Stepwise replacements in a minibinder against an Excalibur calcium-binding domain-containing protein

The target is an Excalibur calcium-binding domain-containing protein from Deinococcus.

Target sequence: MRKTLFALSTLFLLPSALALPGETRAVARLHAKPDAGSAVLLTLKADTPLDIRTCTAGLKGWCQVTAQKKTGYVPRSQVYGKGNCAELIAVGLRDLQPGEASYNKSRDRDGDGKGCDKVP

Starting binder sequence: MTKEEGLEMMKPEIKNFAKNMKENAGEEMMKKWMRENPDDIADMFVDMAKSEGVEGAEELYEELKAMVLAAIS

Computed backbone of the complex, before any changes:
């Protein structure tokens, strides 16, 4: 009697598809809440890898990130997102201002001071 | 940390901020943006001072704003 080998691969659980790879570009604090007065969970050195889950709007916004196996909040302006503008926009890193770590000229080709302001 | 200590800590942070923006956006865009948004930038540095534990960080707003504007001169 041949046993039918049933592959247990029918449940493929994907992590959130909206996590964007990123990094810090300077020292940053990982906060428990999106508030500068909230508890600091970690101090992150420059060039620390981040998984960016979502960011709120504006220069004073916050990104929820995972760094060094901890999830918390970093000021959006201190978060560098890796990817194209469509990928950045998907996590809320849009309308980037020149003072934000994610801003650069290639993300603001029309030079209006807003990086990733258009969905490609 | 005292307000005086906080101001001294913020000086190199504001210089690095301006340097990084000049590299990423160019000098003309940096100057334009910093002159047009001094209140938002000052709020960013008030929040940084709060994050560092500076007592009375909100009271530094006008001084931080002036330091930001001076950094682009």
């Amino acid at each position: 009697m041949r046993k039918t080998l049933f592959a247990l691969s029918t449940l493929f659980l994907l992590p959130s598809a909206l996590a964007l790879p990123g990094e810090t570009r300077a020292v940053a604090r990982l906060h428990a809440k999106p508030d500068a007065g909230s508890a600091v969970l970690l101090t992150l050195k420059a060039d620390t890898p981040l998984d960016i889950r979502t960011c709120t709007a504006g220069l004073k916004g916050w990104c929820q990130v995972t760094a060094q196996k901890k999830t918390g909040y970093v000021p959006r302006s201190q978060v560098y997102g890796k990817g194209n503008c469509a990928e950045l926009i998907a996590v809320g890193l849009r309308d980037l201002q020149p003072g934000e770590a994610s801003y650069n000229k290639s993300r603001d080709r029309d030079g209006d001071g807003k990086g990733c302001d258009k969905v490609p | 940390m005292t307000k005086e200590e906080g101001l001294e800590m913020m000086k190199p942070e504001i210089k690095n901020f301006a340097k990084n923006m000049k590299e990423n956006a160019g000098e003309e865009m940096m100057k334009k943006w910093m002159r047009e948004n001094p209140d938002d930038i000052a709020d960013m540095f008030v929040d940084m001072a709060k994050s560092e534990g500076v007592e009375g960080a909100e009271e530094l707003y006008e001084e931080l704003k002036a330091m930001v504007l001076a950094a682009i001169s």

All structures and effects on binding described here are computed predictions, not measurements.

1. When p.Phe17Gln/p.Gly26Ser/p.Asp47Glu is introduced into the starting design, the first parent, predicted binding is greatly weakened. In the parent, Phe17 rests on target Gly99, Asp47 lies against target Ala36, and the loop residue Gly26 grazes target Lys105. The variant cannot be placed reliably on the target and is dropped. Losing a flat ring over the exposed backbone of a glycine may be costly, but the replacements cannot be judged separately.

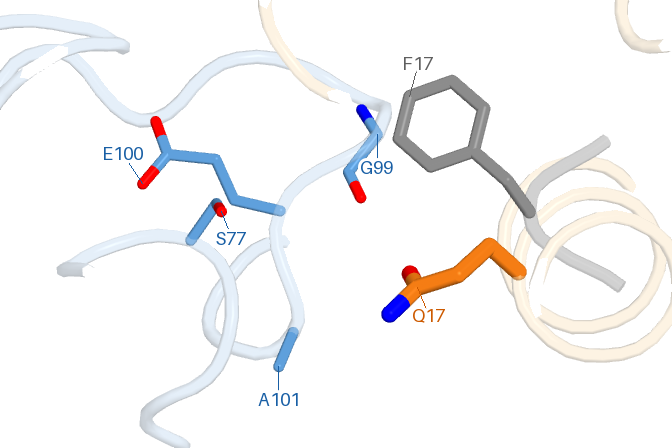
The p.Phe17Gln site, with the old side chain in gray, the new one in orange, and target Ser77, Gly99, Glu100 and Ala101 in blue. Each close-up shows one of several predicted models, with close polar atoms joined by dashes; some don't hold up in repeat predictions, and the text doesn't count them.

2. The pair p.Met29Asn/p.Ser51Met likely makes a far looser binder than the parent, which is kept. In the parent's second helix, Met29 sits against target Pro98 and Gly113, and Ser51 hydrogen-bonds to target His31. No dependable complex emerges for the variant. Plausibly, asparagine is too short and polar for the first site, or methionine too bulky for a site that uses a small hydroxyl group.

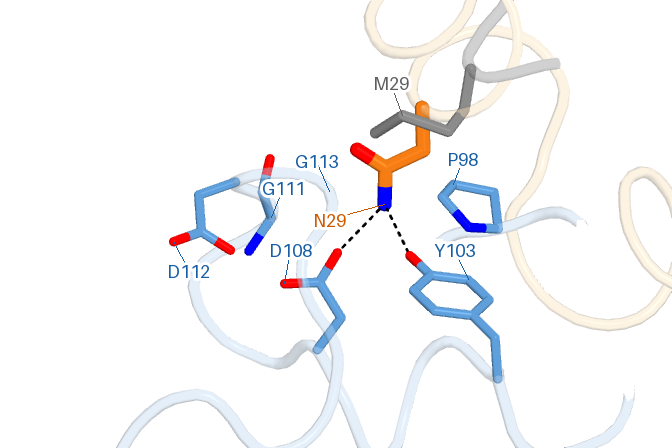
The p.Met29Asn site beside target Pro98, Tyr103 and Gly113.

3. Under p.Ala25Trp/p.Trp33Asn/p.Asp43Trp, computed affinity falls sharply, and the parent stands. Its Trp33 spreads across target Leu59, Gln97, Pro98 and Gly99 and hydrogen-bonds to that glutamine. Its Ala25 meets target Tyr103, and its Asp43 forms a salt bridge with target Lys60. The variant has no well-defined binding mode, so loss of the broad indole ring, loss of the charge pair and crowding at position 25 all remain possible causes.

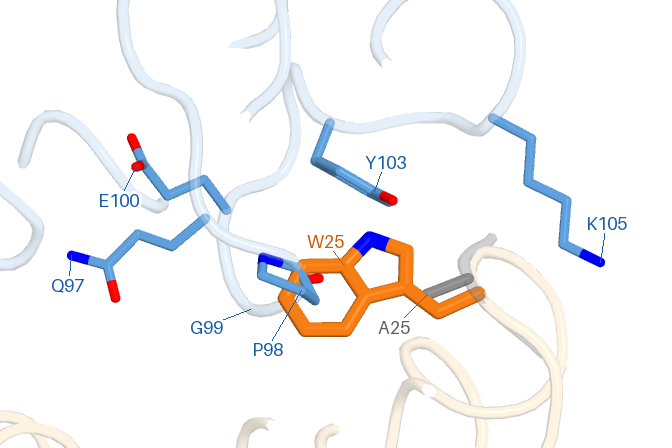
The p.Ala25Trp site, superposed on the parent's pose, near target Pro98, Tyr103 and Lys105.

4. Modelled binding under p.Glu52Asn is preserved, and with no gain the replacement is not adopted. The salt bridge from binder Glu52, in the second helix, to target Arg29 becomes a hydrogen bond. A neutral polar partner apparently serves this arginine about as well as a charged one here.

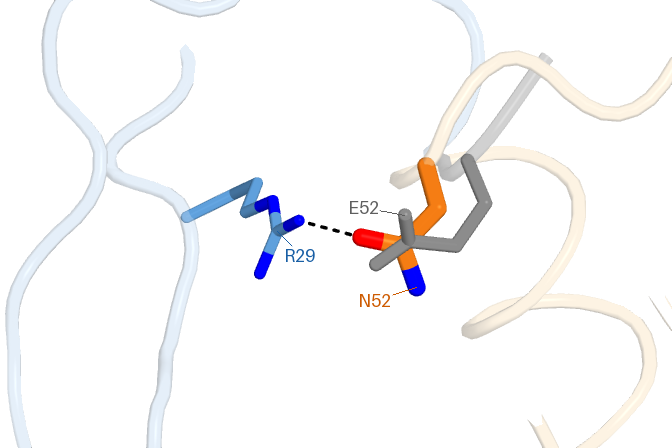
The p.Glu52Asn site with target Arg29.

5. Once p.Asn16Arg/p.Ala71Glu is made, the binder is expected to grip the target more tightly, and this variant becomes the parent. Position 16 lies in the binder's first helix and position 71 in its third. Neither holds a lasting contact with the target before or after, so the contacts do not explain the gain.

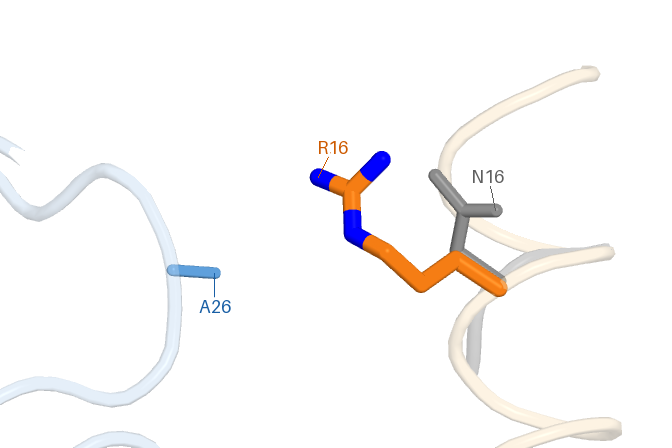
The p.Asn16Arg site with target Ala26.

6. Against the target, the p.Met21Phe/p.Asn37Glu/p.Asp40Ala form is predicted to perform far worse than the parent and is set aside. Met21, in the parent's first helix, covers target Pro98 and Gly99. Binder Asn37 only brushes target Gln97, as binder Asp40 does target Leu59 and Lys60. A rigid ring may fit poorly where flexible methionine lies, although the variant's placement is too uncertain to show this.

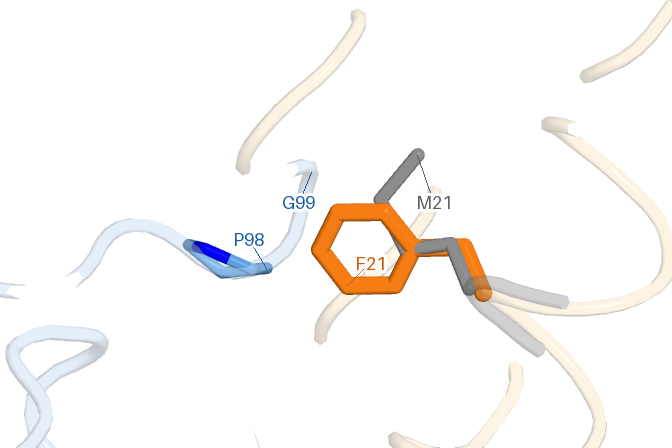
The p.Met21Phe site, overlaid on the parent's pose, with target Pro98 and Gly99.

7. When p.Ser73Gln is introduced, predicted binding is essentially unchanged, and the parent is retained. This is the binder's last residue, and neither serine nor glutamine engages the target steadily, consistent with a chain end that lies outside the interface.

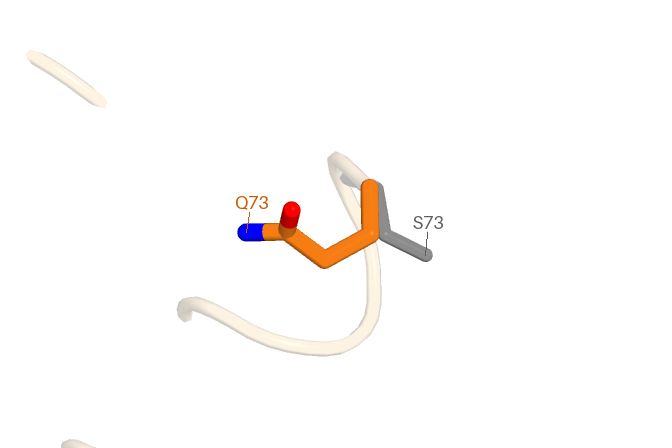
The p.Ser73Gln site, with no target residue near enough to draw.

8. The replacement p.Glu28Lys likely makes a tighter binder, and it is carried forward with Arg16 and Glu71. Neither side chain at this second-helix position makes a persistent contact with the target. The charge reversal could act through longer-range electrostatics or on the binder's own fold, but the contacts offer no explanation.

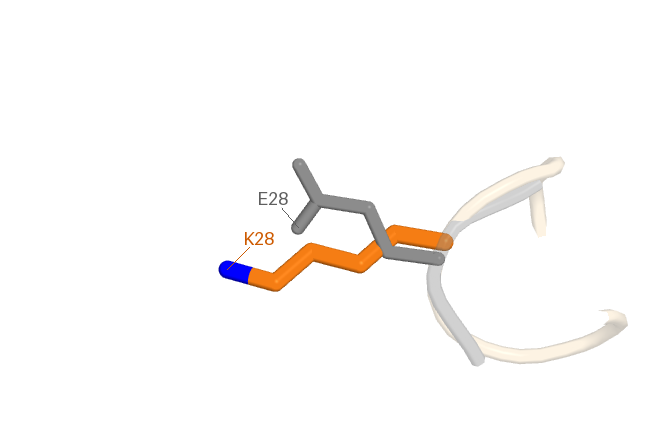
The p.Glu28Lys site, with no target residue within drawing range.

9. Under p.Glu36Lys/p.Tyr61Phe/p.Ile72Ala, computed affinity holds steady, and the parent stays. Binder position 36, in the second helix, and positions 61 and 72, in the third, lack stable contact with the target in either form. Another glutamate-to-lysine change brings no net gain in this company, which suggests that adding positive charge is not a general recipe.

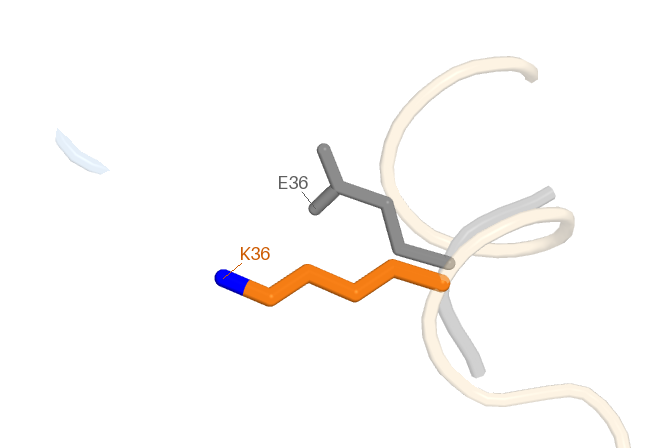
The p.Glu36Lys site, with no target residue close enough to show.

10. Modelled binding under p.Asn24Phe/p.Gly26Tyr is severely impaired, and neither replacement is kept. Where the parent's first helix ends, the backbone of Asn24 hydrogen-bonds to the backbone of target Lys105, which binder Gly26 lightly touches. The variant finds no convincing position on the target. A backbone bond needs no particular side chain, so the rings may instead obstruct close approach, or the turn may depend on glycine's flexibility.

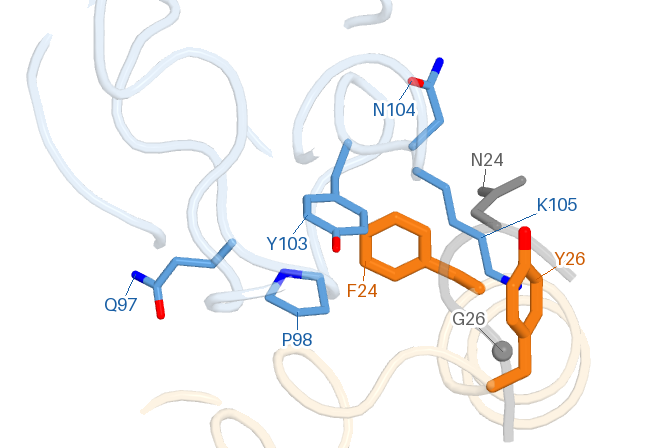
The p.Asn24Phe/p.Gly26Tyr sites, superposed on the parent's pose, near target Tyr103, Asn104 and Lys105.

11. Once p.Met21Val/p.Ala25Gly/p.Asp40Ala is made, the binder is expected to hold the target about as tightly as the parent, which is kept. Binder Val21 still meets target Pro98 but no longer Gly99. Binder Gly25 only skims target Tyr103 and Lys105, and binder Ala40 skims target Leu59, while binder Asp43 gains packing against target Lys60. Smaller residues thus seem tolerable at positions 21 and 25. Because p.Asp40Ala also occurs in variant 6, it is unlikely to explain that loss alone.

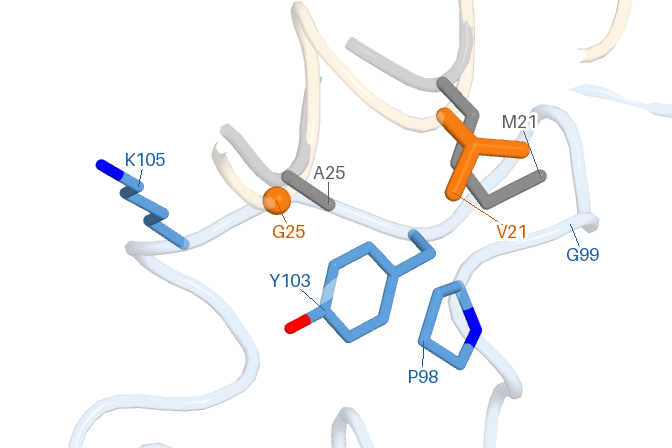
The p.Met21Val/p.Ala25Gly sites with target Pro98, Gly99, Tyr103 and Lys105.

12. Against the target, the p.Phe17Leu/p.Met21Leu/p.Ala25Tyr form is predicted to fare much worse than the parent and is discarded. These positions line one face of the parent's first helix, covering target Pro98, Gly99 and Tyr103. The variant gives no trustworthy arrangement to inspect. As in variant 3, a large aromatic residue at position 25 may prevent the helix from settling, though either leucine could contribute.

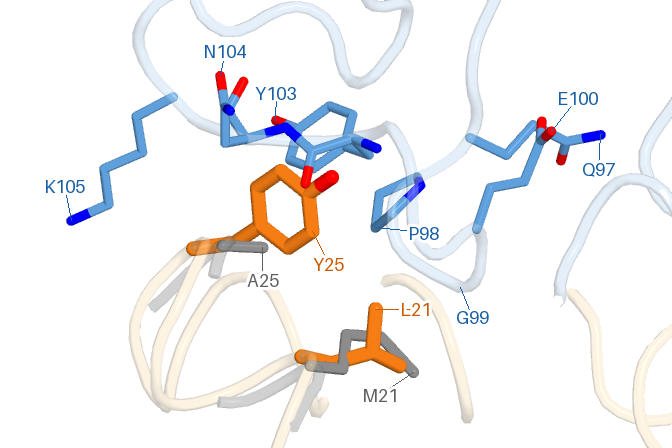
The p.Met21Leu/p.Ala25Tyr sites, overlaid on the parent's pose, near target Pro98, Gly99, Tyr103 and Lys105.

13. When p.Phe17Tyr/p.Pro38Ala/p.Glu52Asp is introduced, predicted binding is greatly improved, giving a new parent. Binder Tyr17 keeps the ring contact with target Gly99 and adds a hydrogen bond to its backbone. Binder Asp52 retains the salt bridge to target Arg29, and position 38 has no steady contact either way. Elsewhere, binder Glu13 now pairs with target Arg29, and binder Arg16 and Asn20 hydrogen-bond to the backbone of target Arg25. Binder Met29 and Lys50 release target Gly113 and Ala36, respectively. The new hydroxyl may help seat the first helix, but the shorter acid or the removal of a proline from the second helix could also matter.

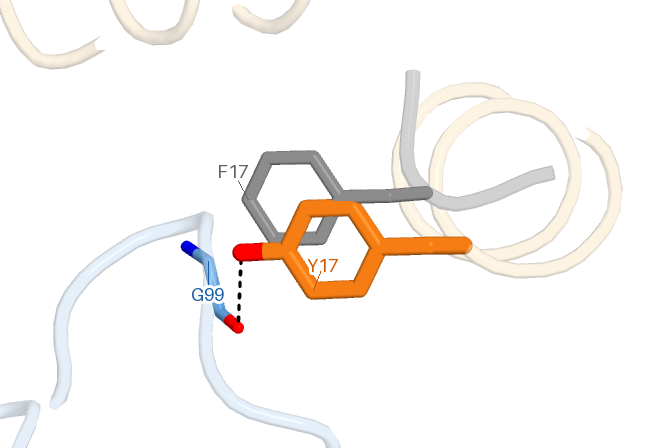
The p.Phe17Tyr site with target Gly99.

14. The combination p.Glu13Ile/p.Ala25Glu/p.Asp52Val likely makes a much looser binder and is not taken up. The parent's Glu13 and Asp52 both form salt bridges with target Arg29, which nonpolar side chains cannot do. Glutamate also brings bulk and charge to where binder Ala25 abuts target Tyr103. Either change could be responsible, as the variant's bound position is unresolved.

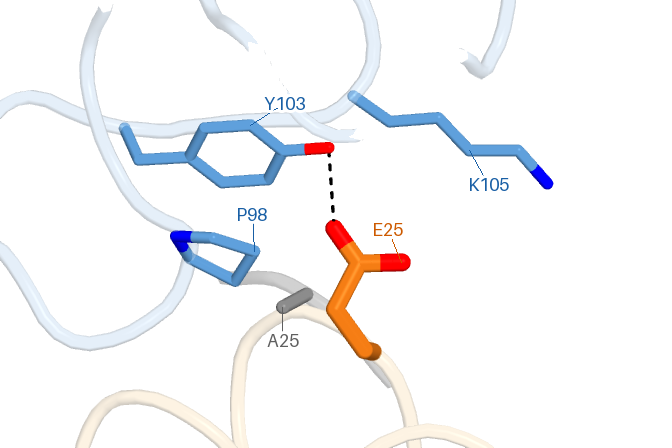
The p.Ala25Glu site with target Pro98, Tyr103 and Lys105.

15. Under p.Asp43Leu, computed affinity goes down, so the parent keeps its aspartate. The salt bridge with target Lys60 gives way to a glancing contact, and binder Asp40, a helical turn away, stops packing against the same lysine. Leucine is branched like aspartate but uncharged, which suggests that the charge is what counts here.

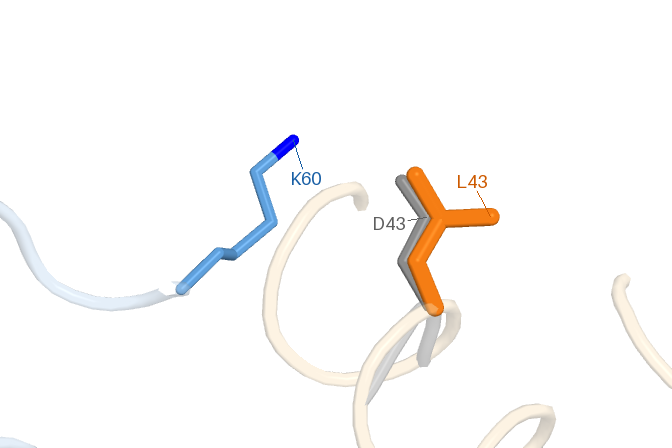
The p.Asp43Leu site with target Lys60.

16. Modelled binding under p.Asp40Ser is strongly impaired, and the parent is unchanged. In this parent, Asp40 lies against target Lys60 and forms a salt bridge with it, whereas serine scarcely reaches target Leu59 and Lys60. The links from binder Glu13 to target Arg29, and from binder Arg16 and Asn20 to target Arg25, also vanish. Binder Met29, Asp43 and Lys50 regain packing with target Gly113, Lys60 and Ala36, respectively, much as in the starting design. Asp40 therefore seems to support the arrangement reached in variant 13. That would explain why its removal is tolerated in variant 11, whose parent makes little use of it.

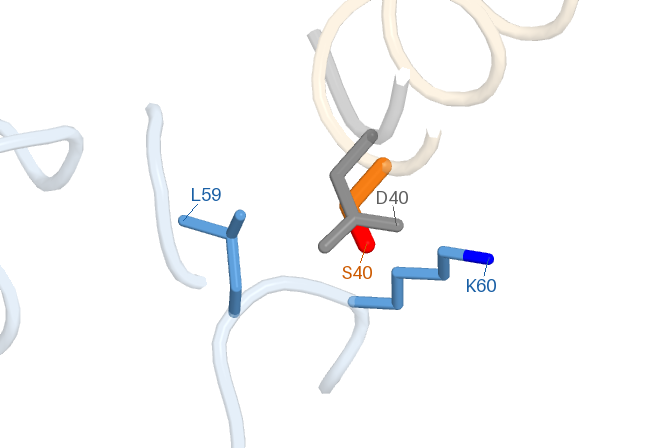
The p.Asp40Ser site with target Leu59 and Lys60.

17. Once p.Arg16Phe/p.Tyr17Ala/p.Gly26Glu is made, the binder is expected to grip far more loosely than the parent, which is retained. Binder Phe16 lies against target Arg25 and Ala26 but lacks arginine's hydrogen bond to the target backbone, and binder Ala17 loses hold of target Gly99. Binder Glu13 and Asn20 lose their bonds to target Arg29 and Arg25, and binder Asp40 its packing against target Lys60. A new salt bridge from binder Glu26 to target Lys105 does not compensate, nor does the return of binder Met29 and Lys50 to target Gly113 and Ala36. Disruption of the first helix's polar network is a plausible cause, though no replacement is isolated.

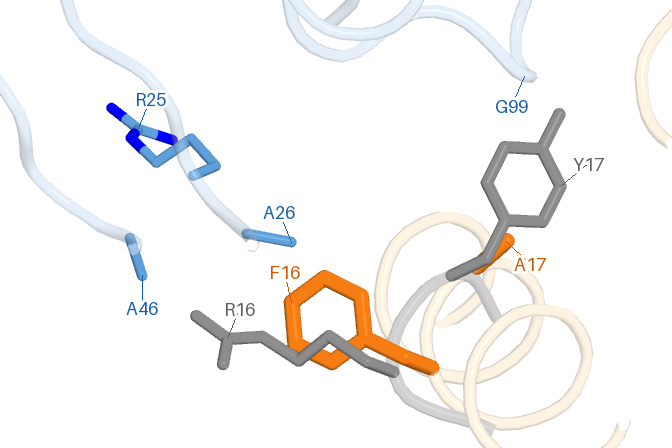
The p.Arg16Phe/p.Tyr17Ala sites with target Arg25, Ala26, Ala46 and Gly99.

The best design overall is variant 13, which carries p.Asn16Arg/p.Phe17Tyr/p.Glu28Lys/p.Pro38Ala/p.Glu52Asp/p.Ala71Glu relative to the start. It is predicted to bind far better than the starting design, through a confidently modelled interface.

Final binder sequence: MTKEEGLEMMKPEIKRYAKNMKENAGEKMMKKWMRENADDIADMFVDMAKSDGVEGAEELYEELKAMVLAEIS

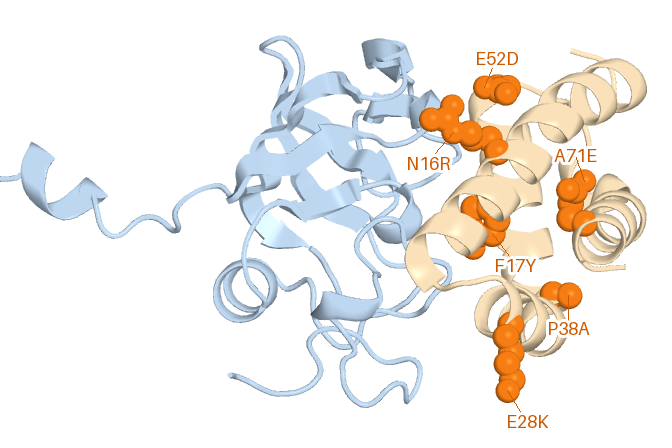
The whole final complex, with the target in pale blue, the binder in pale orange and the side chains that differ from the start as orange spheres.

The predictions favor a binder that covers target Pro98 and Gly99 with aromatic and nonpolar side chains, here Tyr17, Met21, Met29 and Trp33, with the tyrosine and tryptophan also making hydrogen bonds. Binder Trp33 and Met44 extend this cover to target Leu59. Around that patch, the predictions favor acids facing the target's basic residues: binder Asp40 and Asp43 at target Lys60, each supported by a single replacement, and binder Glu13 and Asp52 at target Arg29, although asparagine suffices at position 52 in the starting design. Hydrogen-bonding side chains complete the interface, with binder Arg16 and Asn20 at the backbone of target Arg25 and binder Ser51 at target His31. Binder Lys28 is also favored, for reasons the contacts do not reveal.

The predictions disfavor removing the acids that face target Lys60 in the final arrangement. With less certainty, because the evidence comes from combined replacements, they also disfavor losing the rings at binder positions 17 and 33, setting nonpolar residues opposite target Arg29, and adding bulk at binder positions 21 and 24 to 26. Positions 25 and 26 appear best kept small, probably so that the binder's backbone can approach target Tyr103 and Lys105.